Designing a nanobody against a Paenibacillus immunity 53 family protein

The target is an immunity 53 family protein from Paenibacillus, and the sequence used here may be a single domain of it.

Target sequence: MLSLQNNVSKKEVDTLDTLKWLQTWYEQNCNGDWEHSNGVKIETVDNPGWYVEINLVETKLEYKCFDLKEIEKDEQNWYYCKVEDGVFHGAGGAGNLEEILICFKQWATEE

Starting nanobody (VHH) sequence: QVQLVESGGGLVQAGGSLRLSCAASGRTLSRYFIGWFRQAQGKEREFVATISWSDGTTYYTNSVKGRFTISRDDATNTVYLQMNSLKPEDTAIYYCAAAHTAIEPLLGKVKAYDYWGQGTQVTVSS

The site lies mostly on the target's strands. These carry acidic residues (Glu53, Glu70, Glu72, Asp74, Glu84), lysines (Lys41, Lys82), aromatic rings (Tyr51, Trp78, Tyr80, His89) and Ala91, while loops add Leu68, Glu75 and Asp85. Numbering runs sequentially along each chain and follows no antibody scheme.

Every substitution is in the binder, whose variable loops are CDR1, CDR2 and CDR3. Each design is made from the current lead, meaning the best design so far, and is compared with it. All structures and changes in binding described here are computed predictions, not experimental observations.

Problem: What happens when the starting design takes the substitution Arg31 to Lys in CDR1?

Solution: It becomes a poorer predicted binder. The positive charge survives, but neither version can be placed reliably on the target, so contacts cannot explain the difference.

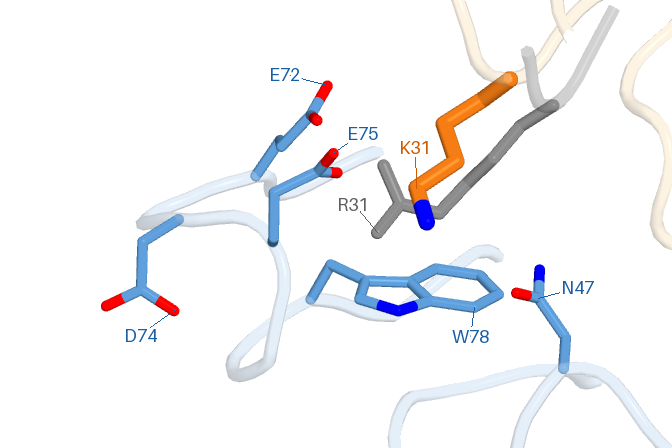
Arg31 to Lys, with the old side chain in gray, the new one in orange, and target residues including Glu72, Glu75 and Trp78 in blue. Only one of the repeated predictions is pictured each time, with dashes for its possible hydrogen bonds; a bond that most other predictions lack is treated as absent in the text.

Problem: How does Asp114 to Glu in CDR3 fare?

Solution: This is a predicted loss, so Asp114 stays. The acidic side chain grows by one carbon, but there is no dependable model of either complex to show why that matters.

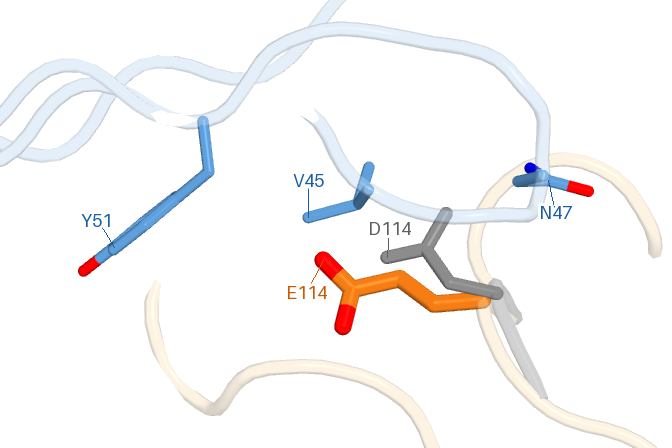
Asp114 to Glu, shown with target Val45, Asn47 and Tyr51.

Problem: What comes of pairing Arg31 to Ile in CDR1 with Leu106 to His in CDR3?

Solution: The design is predicted to bind worse, leaving the starting sequence as the current lead. One loop loses a charge and the other becomes more polar. The binding geometry is still uncertain, and the two effects cannot be separated.

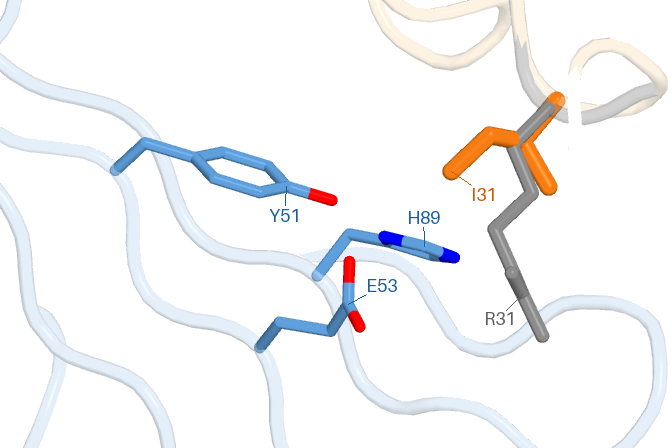
Arg31 to Ile, shown with target Tyr51, Glu53 and His89.

Problem: What is the effect of Arg27 to Asn in CDR1 together with Lys111 to Asp in CDR3?

Solution: The pair gives a predicted gain and becomes the current lead. The binder now takes a defined position, with Asn27 hydrogen bonding to target Glu70 and resting against Glu72. Binder Asp111 makes a backbone hydrogen bond to target Lys82, although it sits near the like charge of Glu84. Either substitution, or both, could be responsible.

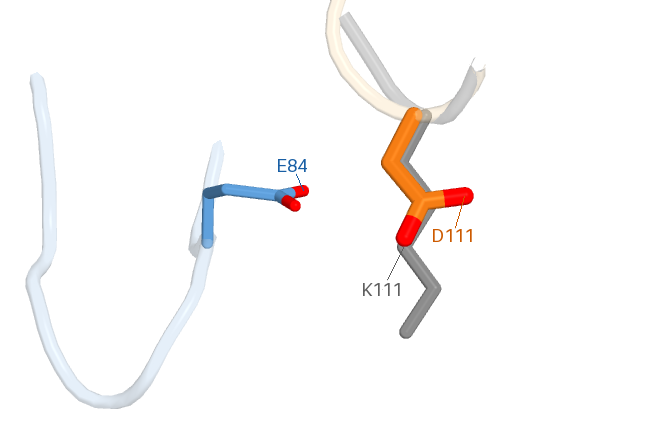
Lys111 to Asp, shown with target Glu84.

Problem: Does Ile103 to Leu in CDR3 make a difference?

Solution: It is expected to enhance affinity and is carried forward. Both isomers lie against target Lys82 and His89. Since the partners are unchanged, the benefit may come from shape, as leucine branches farther from the backbone.

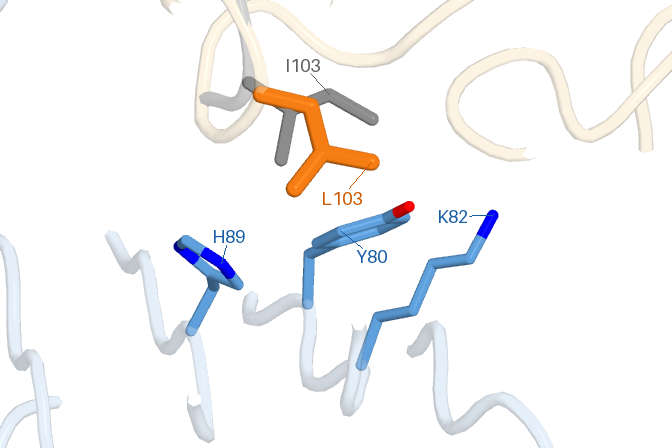
Ile103 to Leu, shown with target Tyr80, Lys82 and His89.

Problem: What if His100 to Phe in CDR3 accompanies the reversions Asn27 to Arg, Leu103 to Ile and Asp111 to Lys?

Solution: The result is a large predicted loss, and the current lead stands. Binder Arg27 and Lys111 form salt bridges with target Glu70 and Asp85 respectively, but the nanobody shifts. Its Phe100 touches only target Tyr80, where histidine also reached Trp78, and Ile103 has no lasting contact.

Elsewhere, binder Ser30 replaces Thr28 in hydrogen bonding to target Glu72, while binder Ala102 and Leu106 come away from target Tyr80 and Glu84. The new salt bridges apparently cannot make up for the lost packing.

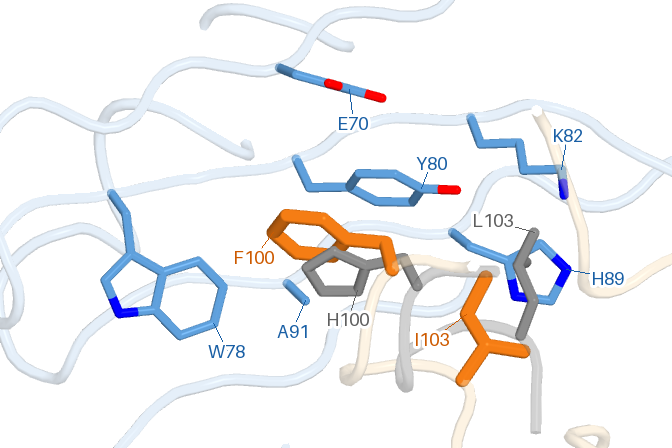
His100 to Phe and Leu103 to Ile, with target residues including Trp78, Tyr80, Lys82 and His89.

Problem: How does Arg31 to Lys fare alongside the CDR3 substitutions Leu103 to Tyr, Tyr113 to Ile and Tyr115 to Met?

Solution: This is a far poorer predicted binder, with no reliable placement, and it is dropped. In the current lead, Arg31 forms a salt bridge with target Glu72, hydrogen bonds to the Glu75 backbone and lies against Trp78. Binder Tyr115 hydrogen bonds to target Glu70, whereas Tyr113 only grazes Lys82. Lysine lacks arginine's flat, multi-donor tip and methionine lacks a hydroxyl, so either may contribute, as may the added bulk at 103.

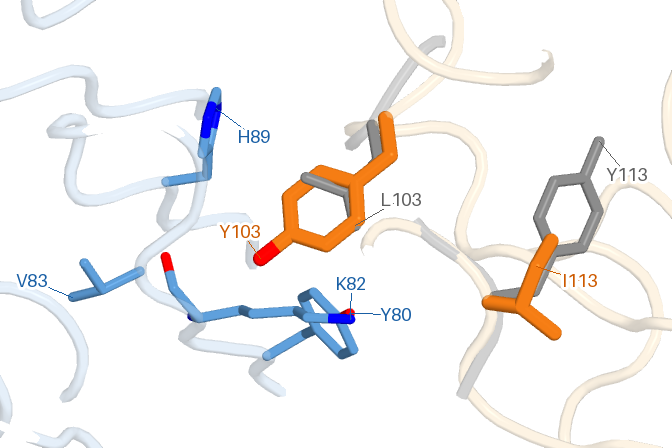
Leu103 to Tyr and Tyr113 to Ile, shown with target Tyr80, Lys82, Val83 and His89.

Problem: What follows from Arg31 to Gln with Ala102 to Gly in CDR3?

Solution: The pair is expected to reduce affinity sharply and is not kept. No clear binding arrangement remains. Glutamine cannot form the salt bridge to target Glu72, and glycine lacks the methyl group that sat against target Tyr51 and Tyr80. Either loss could matter.

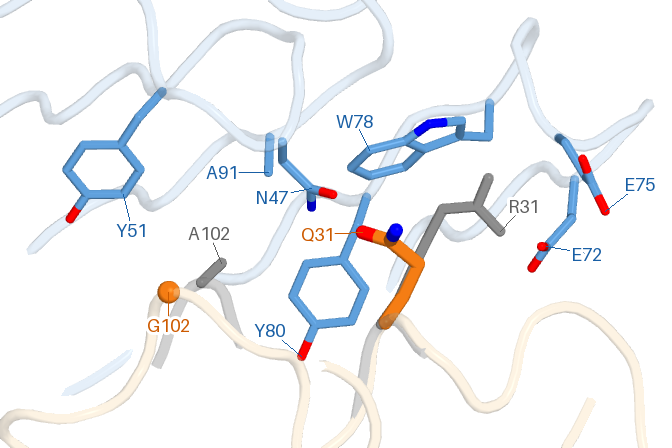
Arg31 to Gln and Ala102 to Gly, with target residues including Tyr51, Glu72, Trp78 and Tyr80.

Problem: What does Pro105 to Lys in CDR3 do?

Solution: It is predicted to be advantageous and joins the current lead. Proline had no consistent partner, whereas lysine reaches target Glu53 to form a salt bridge, and binder Leu106 gains contact with target Asp85. These additions seem to outweigh having the target's positive Lys41 nearby.

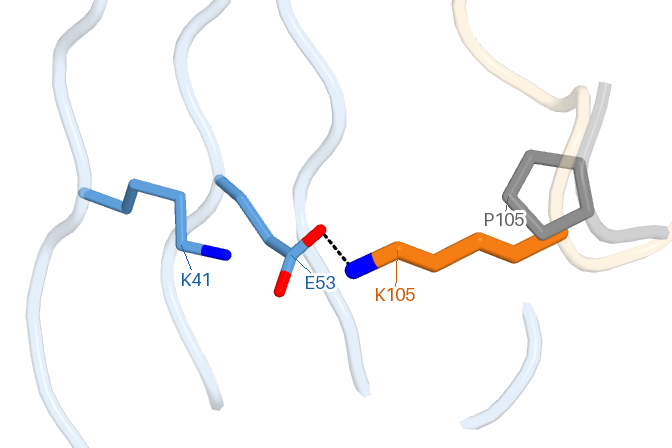
Pro105 to Lys, shown with target Lys41 and Glu53.

Problem: How does the binder respond to Asn27 to Tyr in CDR1?

Solution: Predicted binding is about the same, so Asn27 stays. Tyrosine gives up asparagine's packing against target Glu72, and binder Thr28 loses its backbone hydrogen bond to that residue. Neither contact appears essential.

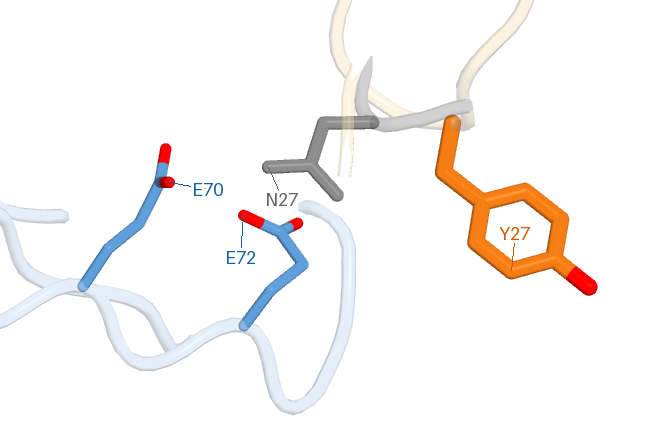
Asn27 to Tyr, shown with target Glu70 and Glu72.

Problem: What about Arg31 to Tyr on its own?

Solution: It is predicted to be severely damaging and is discarded. The binder no longer has a well-defined position. A ring could in principle still lie against target Trp78, but it offers no positive charge to Glu72. This suggests that arginine's combination of charge, hydrogen bonding and flat shape anchors CDR1.

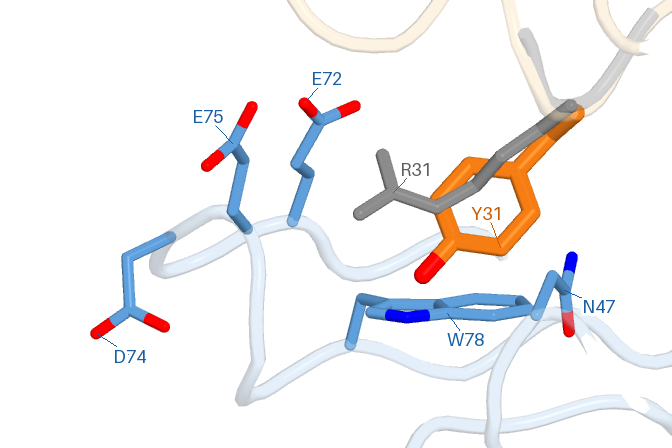
Arg31 to Tyr, with target residues including Glu72, Glu75 and Trp78.

Problem: What happens when CDR3 takes Leu103 to Phe, Leu106 to Ile, Ala112 to Val and Tyr115 to Ile?

Solution: The design is predicted to bind far worse and is set aside. Its complex cannot be modelled with confidence. Isoleucine cannot reproduce Tyr115's hydrogen bond to target Glu70. The other substitutions reshape side chains that met target Lys82 and His89 (Leu103), met Glu84 and Asp85 (Leu106), or just brushed Lys82 (Ala112). No single cause can be picked out.

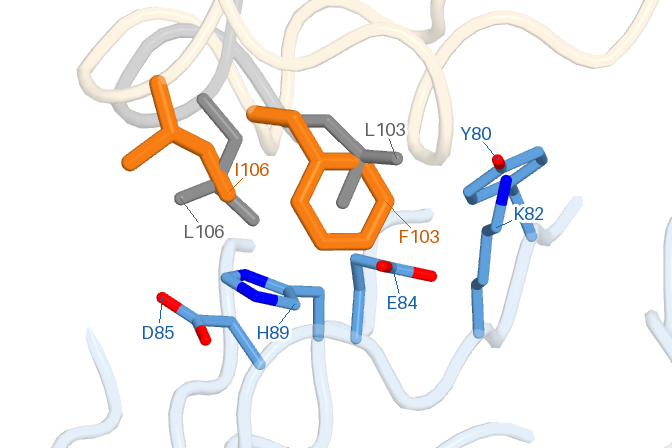
Leu103 to Phe and Leu106 to Ile, with target residues including Lys82, Glu84, Asp85 and His89.

Problem: What is the effect of Asp114 to Gly in CDR3?

Solution: This single substitution brings a large predicted loss, so Asp114 remains. Aspartate forms a salt bridge with target Lys82, hydrogen bonds to Tyr80 and fits against Leu68 and Tyr80. Glycine removes that side chain and may loosen the loop, and no trustworthy placement survives. The earlier loss with glutamate hints that length matters as well as charge.

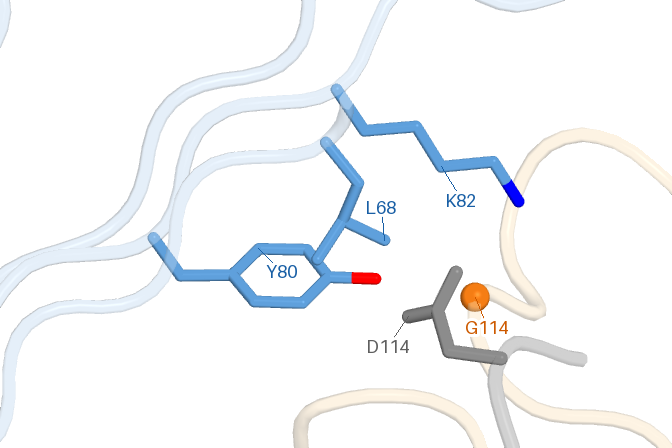
Asp114 to Gly, shown with target Leu68, Tyr80 and Lys82.

Problem: How does Leu106 to Met in CDR3 fare?

Solution: It is predicted to be tolerated, with no real change, and the current lead keeps leucine. Methionine covers the same target residues, Glu84 and Asp85, and binder Asp111 picks up contact with Glu84. Either nonpolar chain seems adequate.

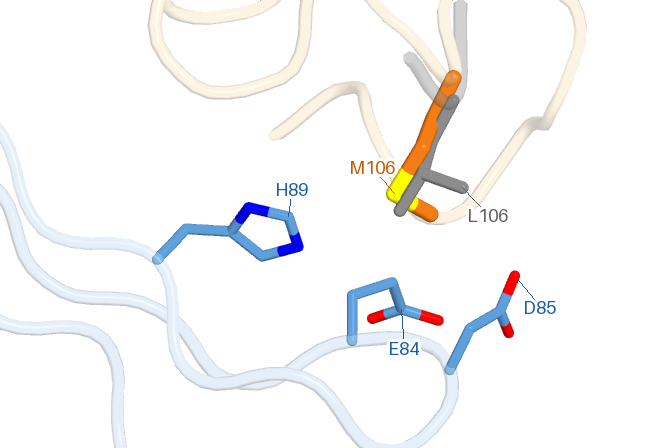
Leu106 to Met, shown with target Glu84, Asp85 and His89.

Problem: What comes of combining Leu103 to Tyr, Leu106 to Arg, Asp114 to Glu and Tyr115 to Thr in CDR3?

Solution: The set is expected to reduce affinity greatly, and none of it is kept. Arginine might seem suited to target Glu84 and Asp85, but no credible complex emerges. Lengthening Asp114 may upset its bonds to target Tyr80 and Lys82, and threonine may be too short to reach Glu70, though these effects are not isolated.

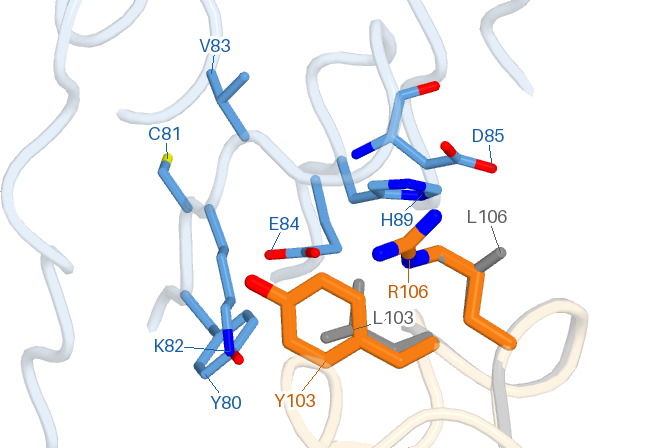
Leu103 to Tyr and Leu106 to Arg, with target residues including Lys82, Glu84, Asp85 and His89.

Problem: What does Asn27 to Asp in CDR1 do?

Solution: It gives a poorer predicted binder, so asparagine is retained. Position 27 loses touch with target Glu72, and binder Thr28 trades its backbone hydrogen bond to Glu72 for packing. Tyrosine lost the same contacts without penalty, so the likelier cause is the negative charge placed near target Glu70 and Glu72.

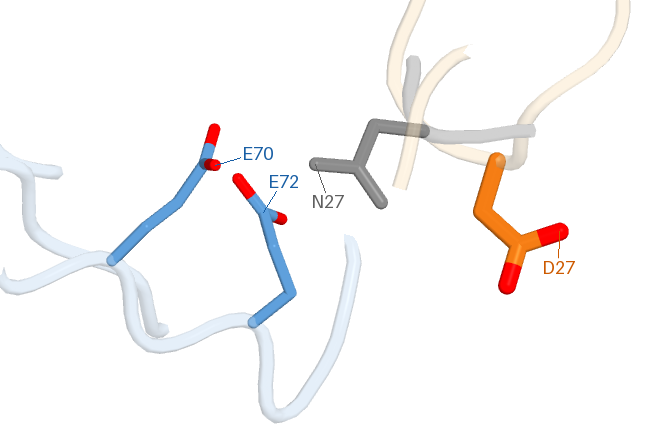
Asn27 to Asp, shown with target Glu70 and Glu72.

Problem: What follows from Tyr32 to Trp in CDR1, Ser52 to Arg and Thr57 to Ser in CDR2, and Leu107 to Phe in CDR3?

Solution: The design is a better predicted binder and becomes the current lead. Trp32 lies against target Glu70, where tyrosine made a hydrogen bond. The binder's framework residue Gln1 gains a backbone hydrogen bond to Glu70, while Thr28 loses its backbone bond to target Glu72. Binder positions 52, 57 and 107 make no persistent contact before or after, but they could act indirectly, so the credit belongs to the group.

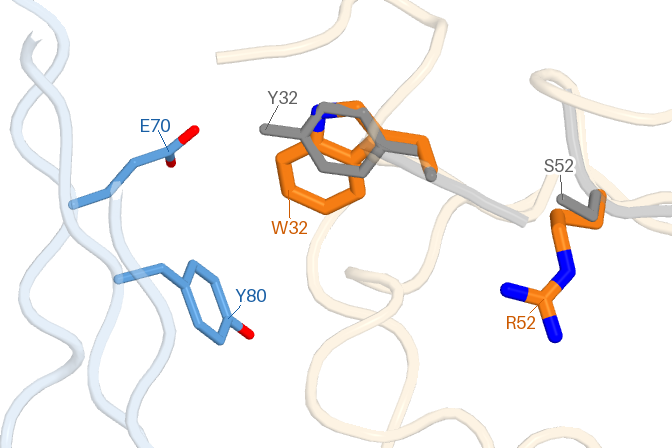
Tyr32 to Trp and Ser52 to Arg, shown with target Glu70 and Tyr80.

Problem: How does the binder respond to Thr28 to Val with Trp32 to Glu, both in CDR1?

Solution: It is predicted to bind much worse, and the current lead is unchanged. Its position on the target becomes uncertain. Valine lacks threonine's hydroxyl for bonding to target Glu72, and glutamate replaces a broad ring with a negative charge beside target Glu70. Both are plausible causes.

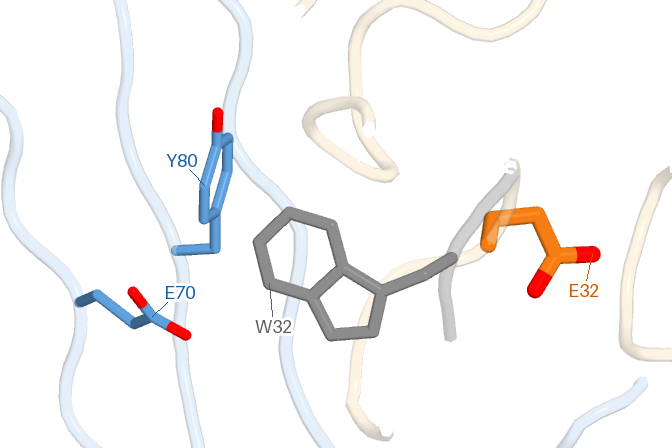
Trp32 to Glu, shown with target Glu70 and Tyr80.

The best design overall carries Arg27 to Asn, Tyr32 to Trp, Ser52 to Arg, Thr57 to Ser, Ile103 to Leu, Pro105 to Lys, Leu107 to Phe and Lys111 to Asp. It is predicted to bind far better than the starting design, and its interface is modelled with confidence.

Final sequence: QVQLVESGGGLVQAGGSLRLSCAASGNTLSRWFIGWFRQAQGKEREFVATIRWSDGSTYYTNSVKGRFTISRDDATNTVYLQMNSLKPEDTAIYYCAAAHTALEKLFGKVDAYDYWGQGTQVTVSS

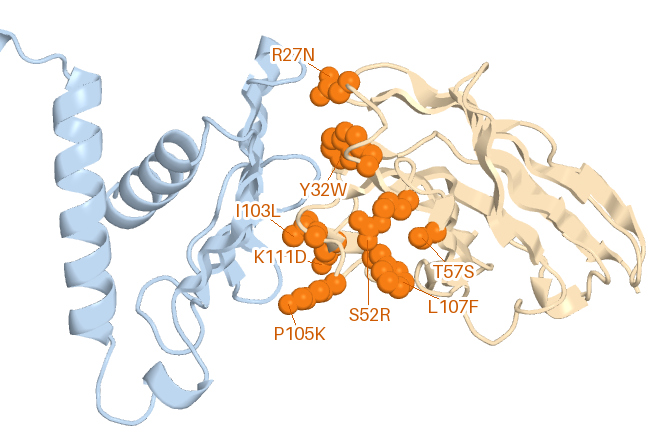
The whole final complex, with the target in pale blue, the binder in pale orange and the side chains that differ from the start as orange spheres.

Against this target, the predictions favor two charged anchors on the binder: Arg31, facing target Glu72, Glu75 and Trp78, and Asp114, facing Leu68, Tyr80 and Lys82. Single substitutions also support leucine at 103, against target Lys82 and His89, and lysine at 105, within reach of Glu53. Position 106 accepts leucine or methionine, and position 27 accepts neutral asparagine or tyrosine.

With less certainty, because they changed only in groups, the predictions favor binder Thr28 and Tyr115 for hydrogen bonds to target Glu72 and Glu70, and Trp32 for packing against Glu70. The same holds for binder His100 and Ala102 on the aromatic patch around target Tyr80, and for Asp111 beside target Lys82.

The predictions argue against replacing either anchor, adding acidic side chains to CDR1 near target Glu70 and Glu72, or gaining salt bridges at the expense of close packing across the strands.